# Nanobody substitutions against a siderophore-interacting protein

The target is a siderophore-interacting protein from Streptosporangiales, possibly a single domain of it.

Target sequence: MARTMRDRLFGKYAMEGTVTVAEQVTSAMRRIRLETSQPVAFPYTPGQPVRIQLKDPLSVLGLLRPADTLRTYTIWDLDPARTAIELRIHLYDGDGIGLTWARAARPRNRVTFW

Starting nanobody, numbered sequentially along the chain: QVQLQESGGGLVQAGGSLRLSCAASGSTSGIVLMDWDRQAPGKQRELVATISSKGSITYADSVKGRFTISRDNAKNTVYLQMNSLKPEDTAVYYCNALAFLNKFSSPDYWGQGTQVTVSS

Co-folded model of the target and the binder:
């Protein structure tokens, strides 16, 4: 089966996650829950990271500096069905794309991850 | 395709209660999130309450303690119990369902809305 352009850009395990919870746990800690249409394909080991695509990889920035379009977060928890990913994101001072996303994330937001 | 039908709106005096219903039909098995939004005249639409397919619930600060969202999976229906209503709760209330189309796409669907009017 031929791979899609999306698979070639993000790898064969990439999929969309929907933000279903986004809330402050503390003044410096954001809880974000991503839910998926099917079980994540990657193997899971406690402490394993996930990559989240935060900027368009085909933009000028994405073509010139691909690593600057995504951020890696540790998976806090993965449910037994492997369709709900919990993140806990520390909100230090700054305005990078990861902090901007974590602060702004709300239910109904979507992201590509792997 | 998902179709949504809201019901339960109406006119009620301040301090009263209403229960809104949102019945989902069509391709409902992929629904991941349902929510209620509201829009008062001259204001932006705002999120009121959400419930995910796995039961996670969120509320806007302005309604915490007064409104309760719930779901009946057998009926594909989401409810919003609205207690201790205030005139500022007056708005058109819209139901939304976000449903997976495939592993890369999850369009959302809106109902036509139901009017809630709270008189002082």
């Amino acid at each position: 089966m031929a791979r899609t352009m999306r698979d070639r850009l993000f790898g064969k395990y990439a999929m969309e996650g929907t933000v279903t919870v986004a809330e402050q746990v503390t003044s410096a800690m954001r809880r974000i829950r991503l839910e998926t249409s099917q079980p994540v394909a990657f193997p899971y080991t406690p402490g394993q990271p996930v990559r989240i695509q935060l900027k368009d990889p085909l933009s000028v920035l994405g073509l010139l500096r691909p690593a600057d379009t995504l951020r890696t977060y540790t998976i806090w928890d993965l449910d037994p069905a492997r369709t709900a990913i919990e993140l806990r994101i520390h909100l230090y001072d700054g305005d990078g794309i990861g902090l901007t996303w974590a602060r702004a994330a709300r239910p109904r937001n979507r992201v590509t991850f792997w | 395709q998902v179709q949504l039908q809201e019901s339960g709106g109406g006119l009620v005096q301040a301090g009263g209660s209403l229960r809104l219903s949102c019945a989902a039909s069509g391709s409902t098995s992929g629904i991941v999130l349902m929510d209620w939004d509201r829009q008062a005249p001259g204001k932006q639409r705002e999120l009121v309450a959400t419930i995910s397919s796995k039961g996670s619930i969120t509320y806007a600060d302005s309604v915490k303690g007064r409104f309760t969202i719930s779901r009946d999976n057998a009926k594909n229906t989401v409810y919003l119990q609205m207690n201790s209503l205030k005139p500022e709760d007056t708005a058109v209330y819209y139901c939304n369902a976000l449903a997976f189309l495939n592993k890369f796409s999850s369009p959302d669907y809106w109902g036509q809305g139901t009017q809630v009017t709270v008189s002082s």

Every structure and every effect on binding described here is predicted by computation rather than measured.

## CDR2 and CDR3 around the target's strands

The first design combines S53H and F100L. In the starting nanobody, our template, CDR2's Ser53 only grazes target Glu35, while CDR3's Phe100 rests on target Thr36 and Ser37. The pair is predicted to diminish binding. His53 stays marginal, Leu100 shifts toward target Glu16 and Gly17, and the binder's Lys103 loses its backbone hydrogen bond with Glu16, suggesting a disturbed CDR3.

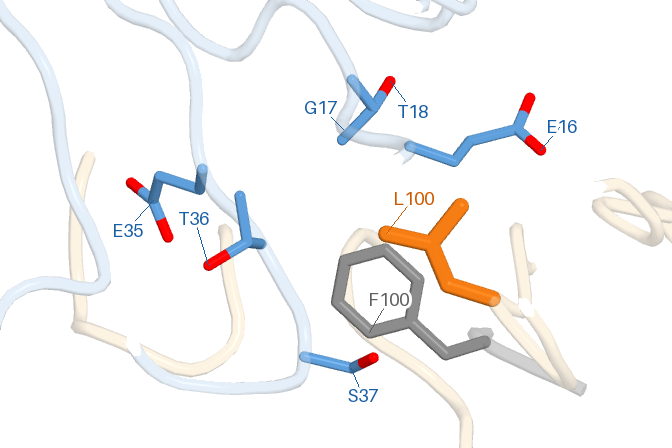
F100L near target Glu16, Thr36 and Ser37, with the old side chain gray, the new one orange and target residues blue. Each close-up shows one of several predicted models, with close polar atoms joined by dashes; only those that persist from model to model count as bonds in the text.

Next come K103W and F104G in CDR3. Besides that backbone bond, Lys103 contacts target Met15 and Gln38, and Phe104 lies against target Arg6, Ala14 and Met15. Together they are predicted to diminish binding sharply, leaving no reliable pose. Added bulk beside a newly flexible glycine may unsettle the loop.

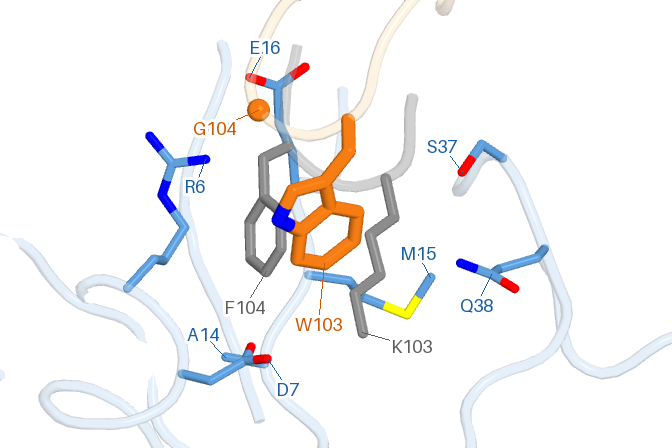
K103W and F104G laid onto the template's pose, near target Arg6, Met15 and Glu16.

Another design pairs S56G, at a CDR2 serine that brushes target Val21 and Arg33, with F104L, which removes the ring from Met15 and its neighbors. This is predicted to diminish binding. Gly56 remains peripheral, Leu104 finds no lasting contact, and the binder's Lys54 leaves target Thr83 and Ala84. Either substitution could be responsible.

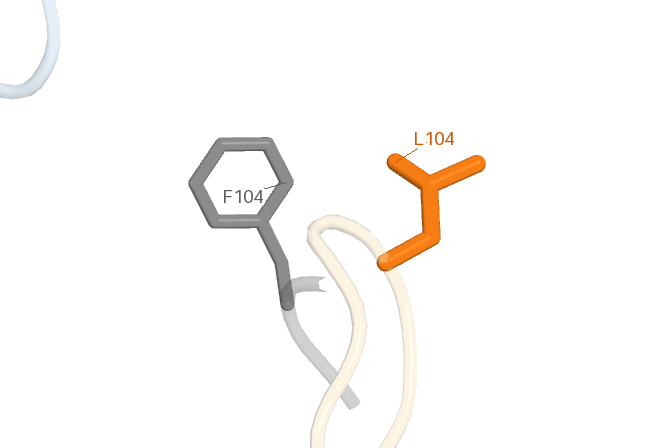
F104L, with the old binder laid onto the new pose and no target residue close enough to draw.

F104I alone replaces the same ring with a branched side chain. Predicted binding is essentially unchanged. Ile104 only skims target Arg3, Arg6 and Glu16, so phenylalanine's packing may be worth little, or a new hydrogen bond from binder Ser56 to target Glu35 may help compensate.

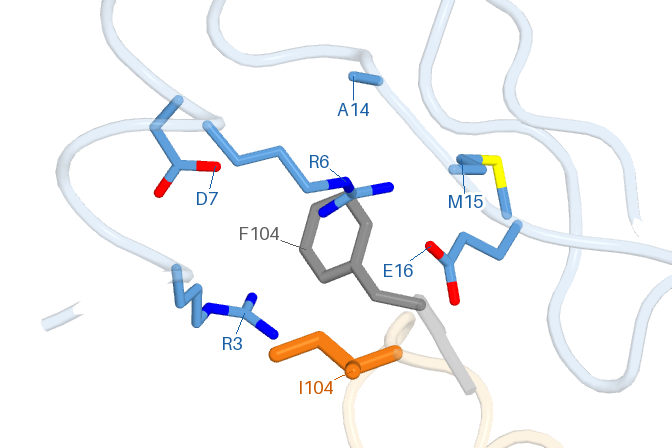
F104I beside target Arg3, Arg6, Met15 and Glu16.

S52R alters a CDR2 serine that sits against target Thr20 and hydrogen-bonds to target Glu35. The substitution is predicted to diminish binding greatly, and no dependable pose emerges. Arginine could in principle pair with the glutamate, but it is probably too long for a spot that serine fits closely.

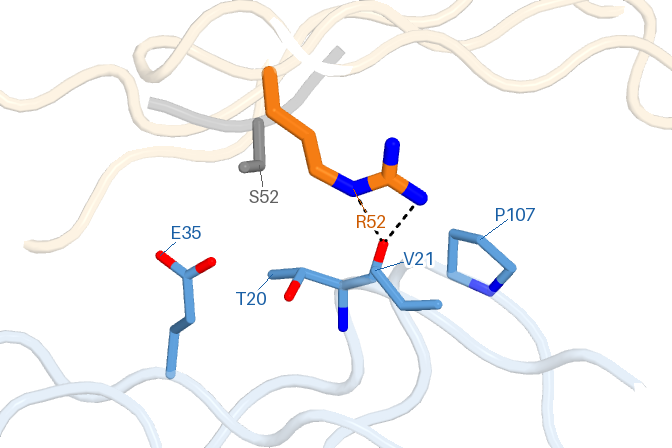
S52R with target Thr20, Val21 and Glu35.

F100L, at the ring on target Thr36 and Ser37, now comes with S106P. CDR3's Ser106 hydrogen-bonds to target Glu16 and Arg110 through both side chain and backbone. A steep drop in binding is predicted, with no credible pose. Proline lacks both a hydroxyl and an amide hydrogen, which plausibly breaks this network.

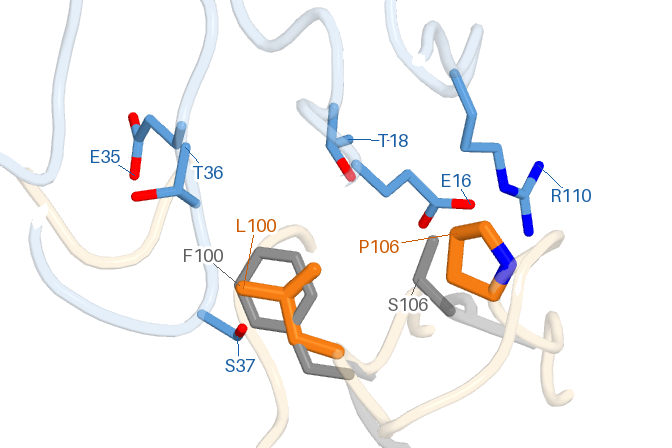
F100L and S106P laid onto the template's pose, near target Glu16, Thr36 and Arg110.

Taking the ring off Thr36 and Ser37 with F100L alone is predicted to diminish binding. Leucine again keeps Thr36 but trades Ser37 for Glu16 and Gly17, while the binder's Val32 and Leu33 lose packing. That shift could explain the first design, and the milder loss here suggests proline drove the preceding collapse.

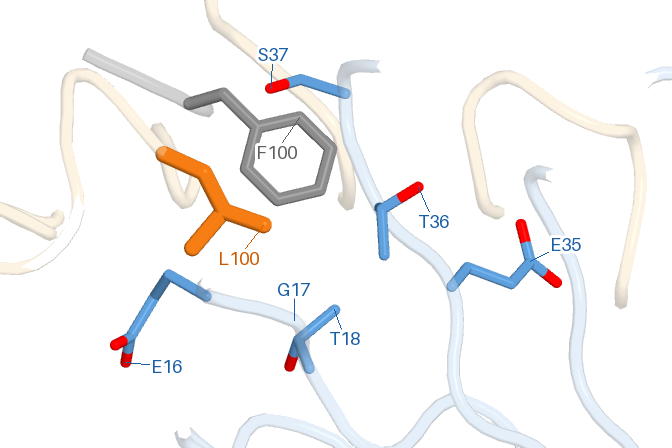
F100L among target Glu16, Gly17, Thr36 and Ser37.

## The target's arginine patch and helix

L98R changes a CDR3 leucine lying against target Thr18, Arg108 and Arg110. It is predicted to boost binding, and this design becomes the template. Arg98 still packs against both arginines and adds hydrogen bonds to Thr18 and the Arg108 backbone. These apparently outweigh the like charges, perhaps helped by the binder's acidic residues nearby.

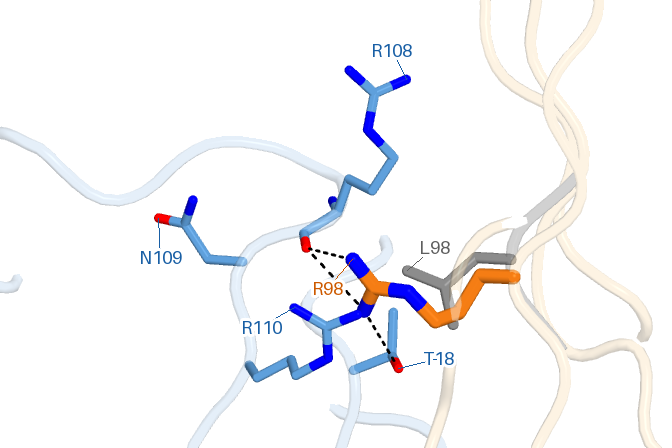
L98R beside target Thr18, Arg108 and Arg110.

D35E lengthens a CDR1 acid that forms a salt bridge with target Arg108, and F104W enlarges the ring on target Arg6, Ala14 and Met15. The combination is predicted to boost binding, so both are carried forward. The binder's Glu35 keeps the bridge, though its Asp37 loses one to the same arginine. Trp104 additionally reaches target Phe10 and Thr112 and hydrogen-bonds to Arg6 and Asp7 in the helix, while binder Lys103 gains a salt bridge with Asp7. The broader contact is a likely benefit, but the two substitutions cannot be separated here.

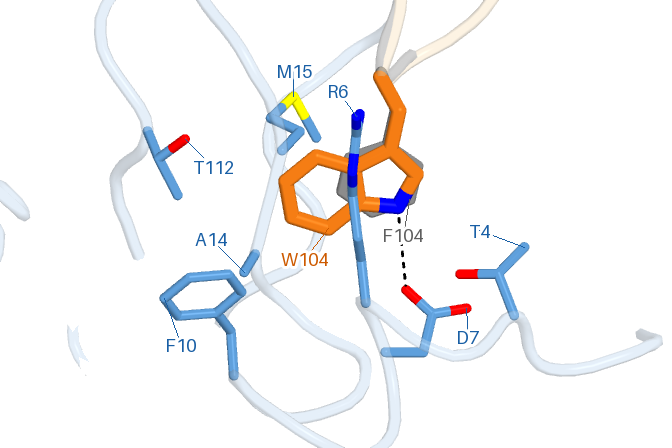
F104W with target Arg6, Asp7, Phe10, Met15 and Thr112.

In this template, CDR3's Asp108 forms salt bridges with target Arg108 and Arg110, and D108G removes its side chain. The predicted result is severely diminished binding, without a trustworthy pose. Losing the carboxylate probably leaves the clustered arginines, including the binder's Arg98, short of countercharge; glycine may also loosen the loop.

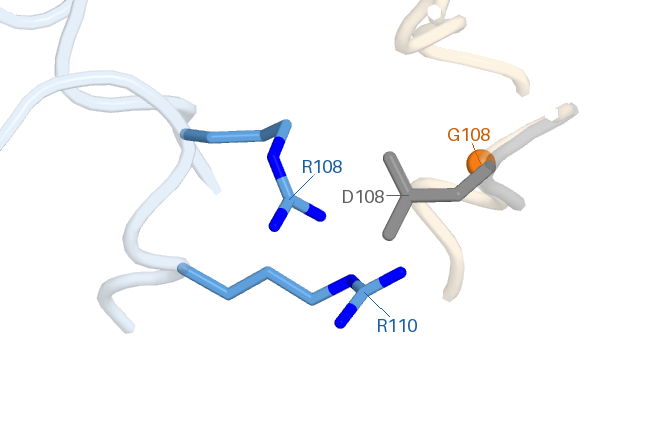
D108G laid onto the template's pose, facing target Arg108 and Arg110.

E35I and R98H alter the binder's salt bridge to target Arg108 and its hydrogen bonds to Thr18 and the Arg108 backbone, respectively. They are predicted to diminish binding. Ile35 merely packs against Arg108, and His98 hydrogen-bonds to Arg110 instead. Binder Asp37 recovers its salt bridge, which seemingly cannot offset the lost polar contacts.

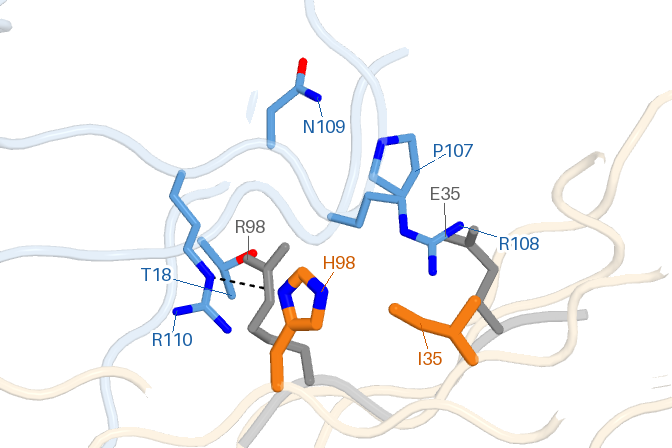
R98H and E35I around target Thr18, Arg108 and Arg110.

## CDR loops across the target's face

F100L returns on the current template, where the phenylalanine still covers target Thr36 and Ser37. This time predicted binding stays about level. Leucine retains both contacts, and binder Asn102 and Lys103 gain backbone hydrogen bonds to Ser37. The intervening substitutions may steady CDR3 enough to tolerate the smaller residue, but the template keeps Phe100.

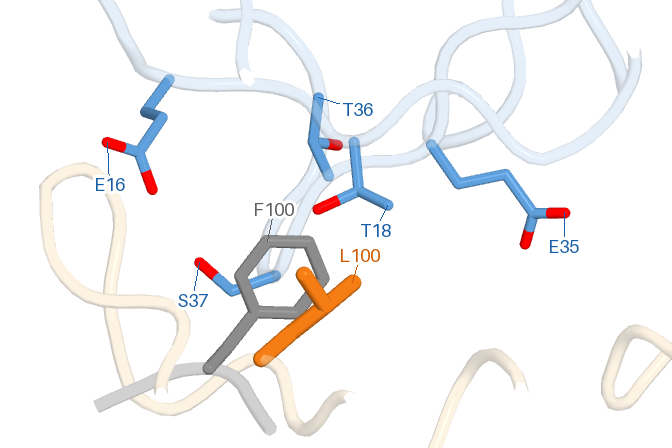
F100L against target Thr36 and Ser37.

The following design has K54Y and D108N. CDR2's Lys54 packs on target Glu35, Thr83 and Ala84, hydrogen-bonds to Thr83 and pairs with Asp79; binder Asp108 bridges the two target arginines. Binding is predicted to diminish drastically, and no convincing pose is found. Both substitutions remove salt bridges, and given D108G, neutralizing Asp108 might be enough by itself.

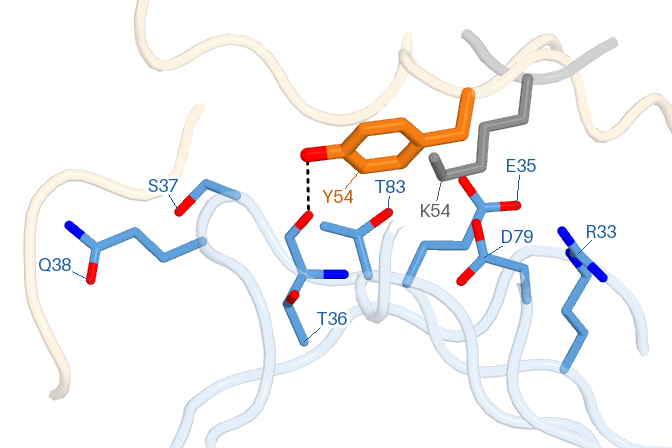
K54Y near target Glu35, Asp79 and Thr83.

R98L and W104F restore two starting residues, replacing the arginine bonded to target Thr18 and the tryptophan spanning the target's helix. The reversal is predicted to diminish binding. Leu98 offers only packing, Phe104 misses Phe10 and Thr112, and Lys103 loses its bridge to Asp7. Since the binder's Glu35 remains, that bridge probably depends on tryptophan rather than on D35E.

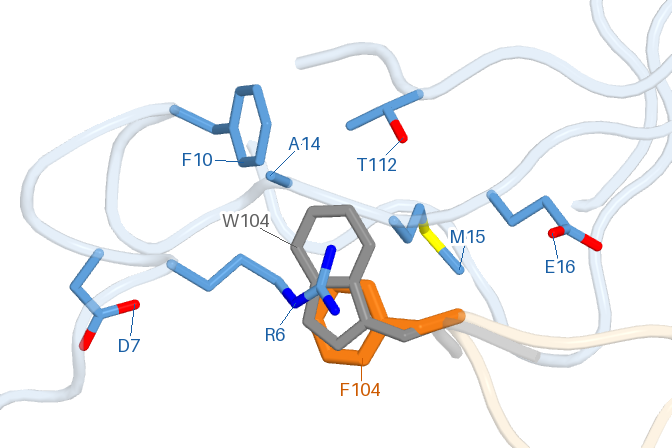
W104F with target Arg6, Asp7, Phe10 and Met15.

K103L and S106N both fall in CDR3. Lys103 now engages target Asp7, Met15, Gln38 and the backbone of Lys12, Ala14 and Glu16, while Ser106 bonds to Glu16 and Arg110. This design is predicted to diminish binding heavily and has no well-defined pose. Leucine cannot supply lysine's side-chain bonds, and asparagine may crowd the serine's site, though neither is tested alone.

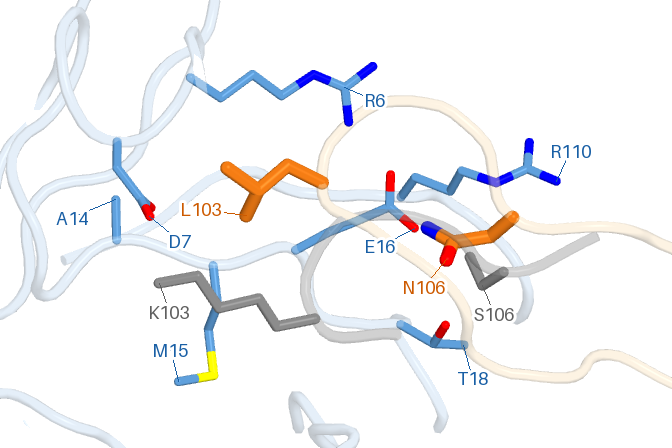
K103L and S106N laid onto the template's pose, near target Asp7, Glu16 and Arg110.

G30N adds a side chain at a CDR1 position without steady target contact, and S56Q extends a CDR2 serine that here hydrogen-bonds to target Arg33. The two are predicted to boost binding and both are kept. Asn30 only brushes target Ser37, whereas Gln56 lies across Val21 and Arg33 and hydrogen-bonds to Arg31. The binder's Glu35 also gains a salt bridge with target Arg106. Glutamine's reach looks the likelier contributor, although nothing isolates it.

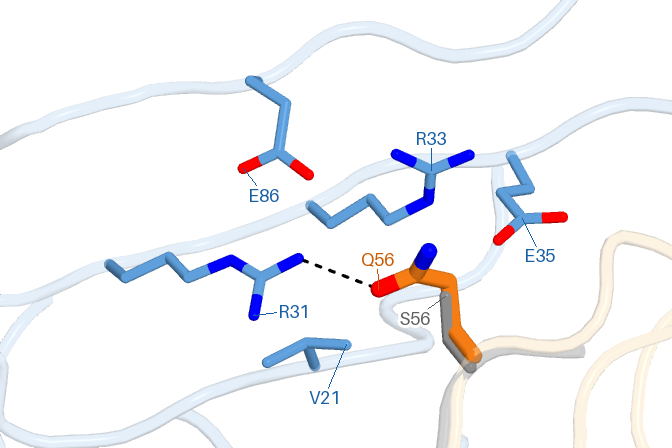
S56Q with target Val21, Arg31 and Arg33.

## The whole interface

This last design is the best overall. It carries G30N, D35E, S56Q, L98R and F104W, has a confidently modelled interface, and is predicted to bind far better than the starting nanobody.

Final sequence: QVQLQESGGGLVQAGGSLRLSCAASGSTSNIVLMEWDRQAPGKQRELVATISSKGQITYADSVKGRFTISRDNAKNTVYLQMNSLKPEDTAVYYCNARAFLNKWSSPDYWGQGTQVTVSS

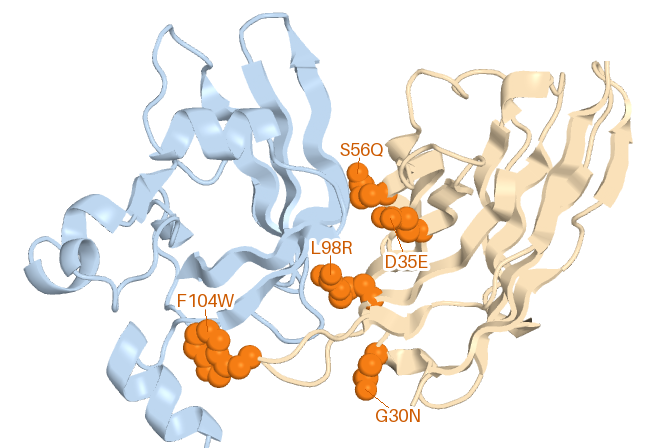
The final complex, with the target pale blue, the binder pale orange and side chains that differ from the start as orange spheres.

The predictions favor acids facing the target's Arg106, Arg108 and Arg110: aspartate at binder position 108 and, less certainly, glutamate at 35. Beside them, arginine at 98 is preferred to leucine despite its charge, probably for its hydrogen bonds.

Toward the target's helix and neighboring strand, they favor tryptophan at 104, with Lys103 and Ser106 supplying polar contacts. Phenylalanine is the safer choice at 100, where leucine's effect depends on its surroundings. In CDR2, the favored arrangement is a small hydrogen-bonding serine at 52, lysine at 54 near target Asp79, and a longer polar residue such as glutamine at 56.

The predictions argue against a long side chain at 52 and against removing the acid at 108. Replacing Lys54, Lys103 or Ser106, especially the last with proline, also looks risky, although that evidence comes only from paired substitutions.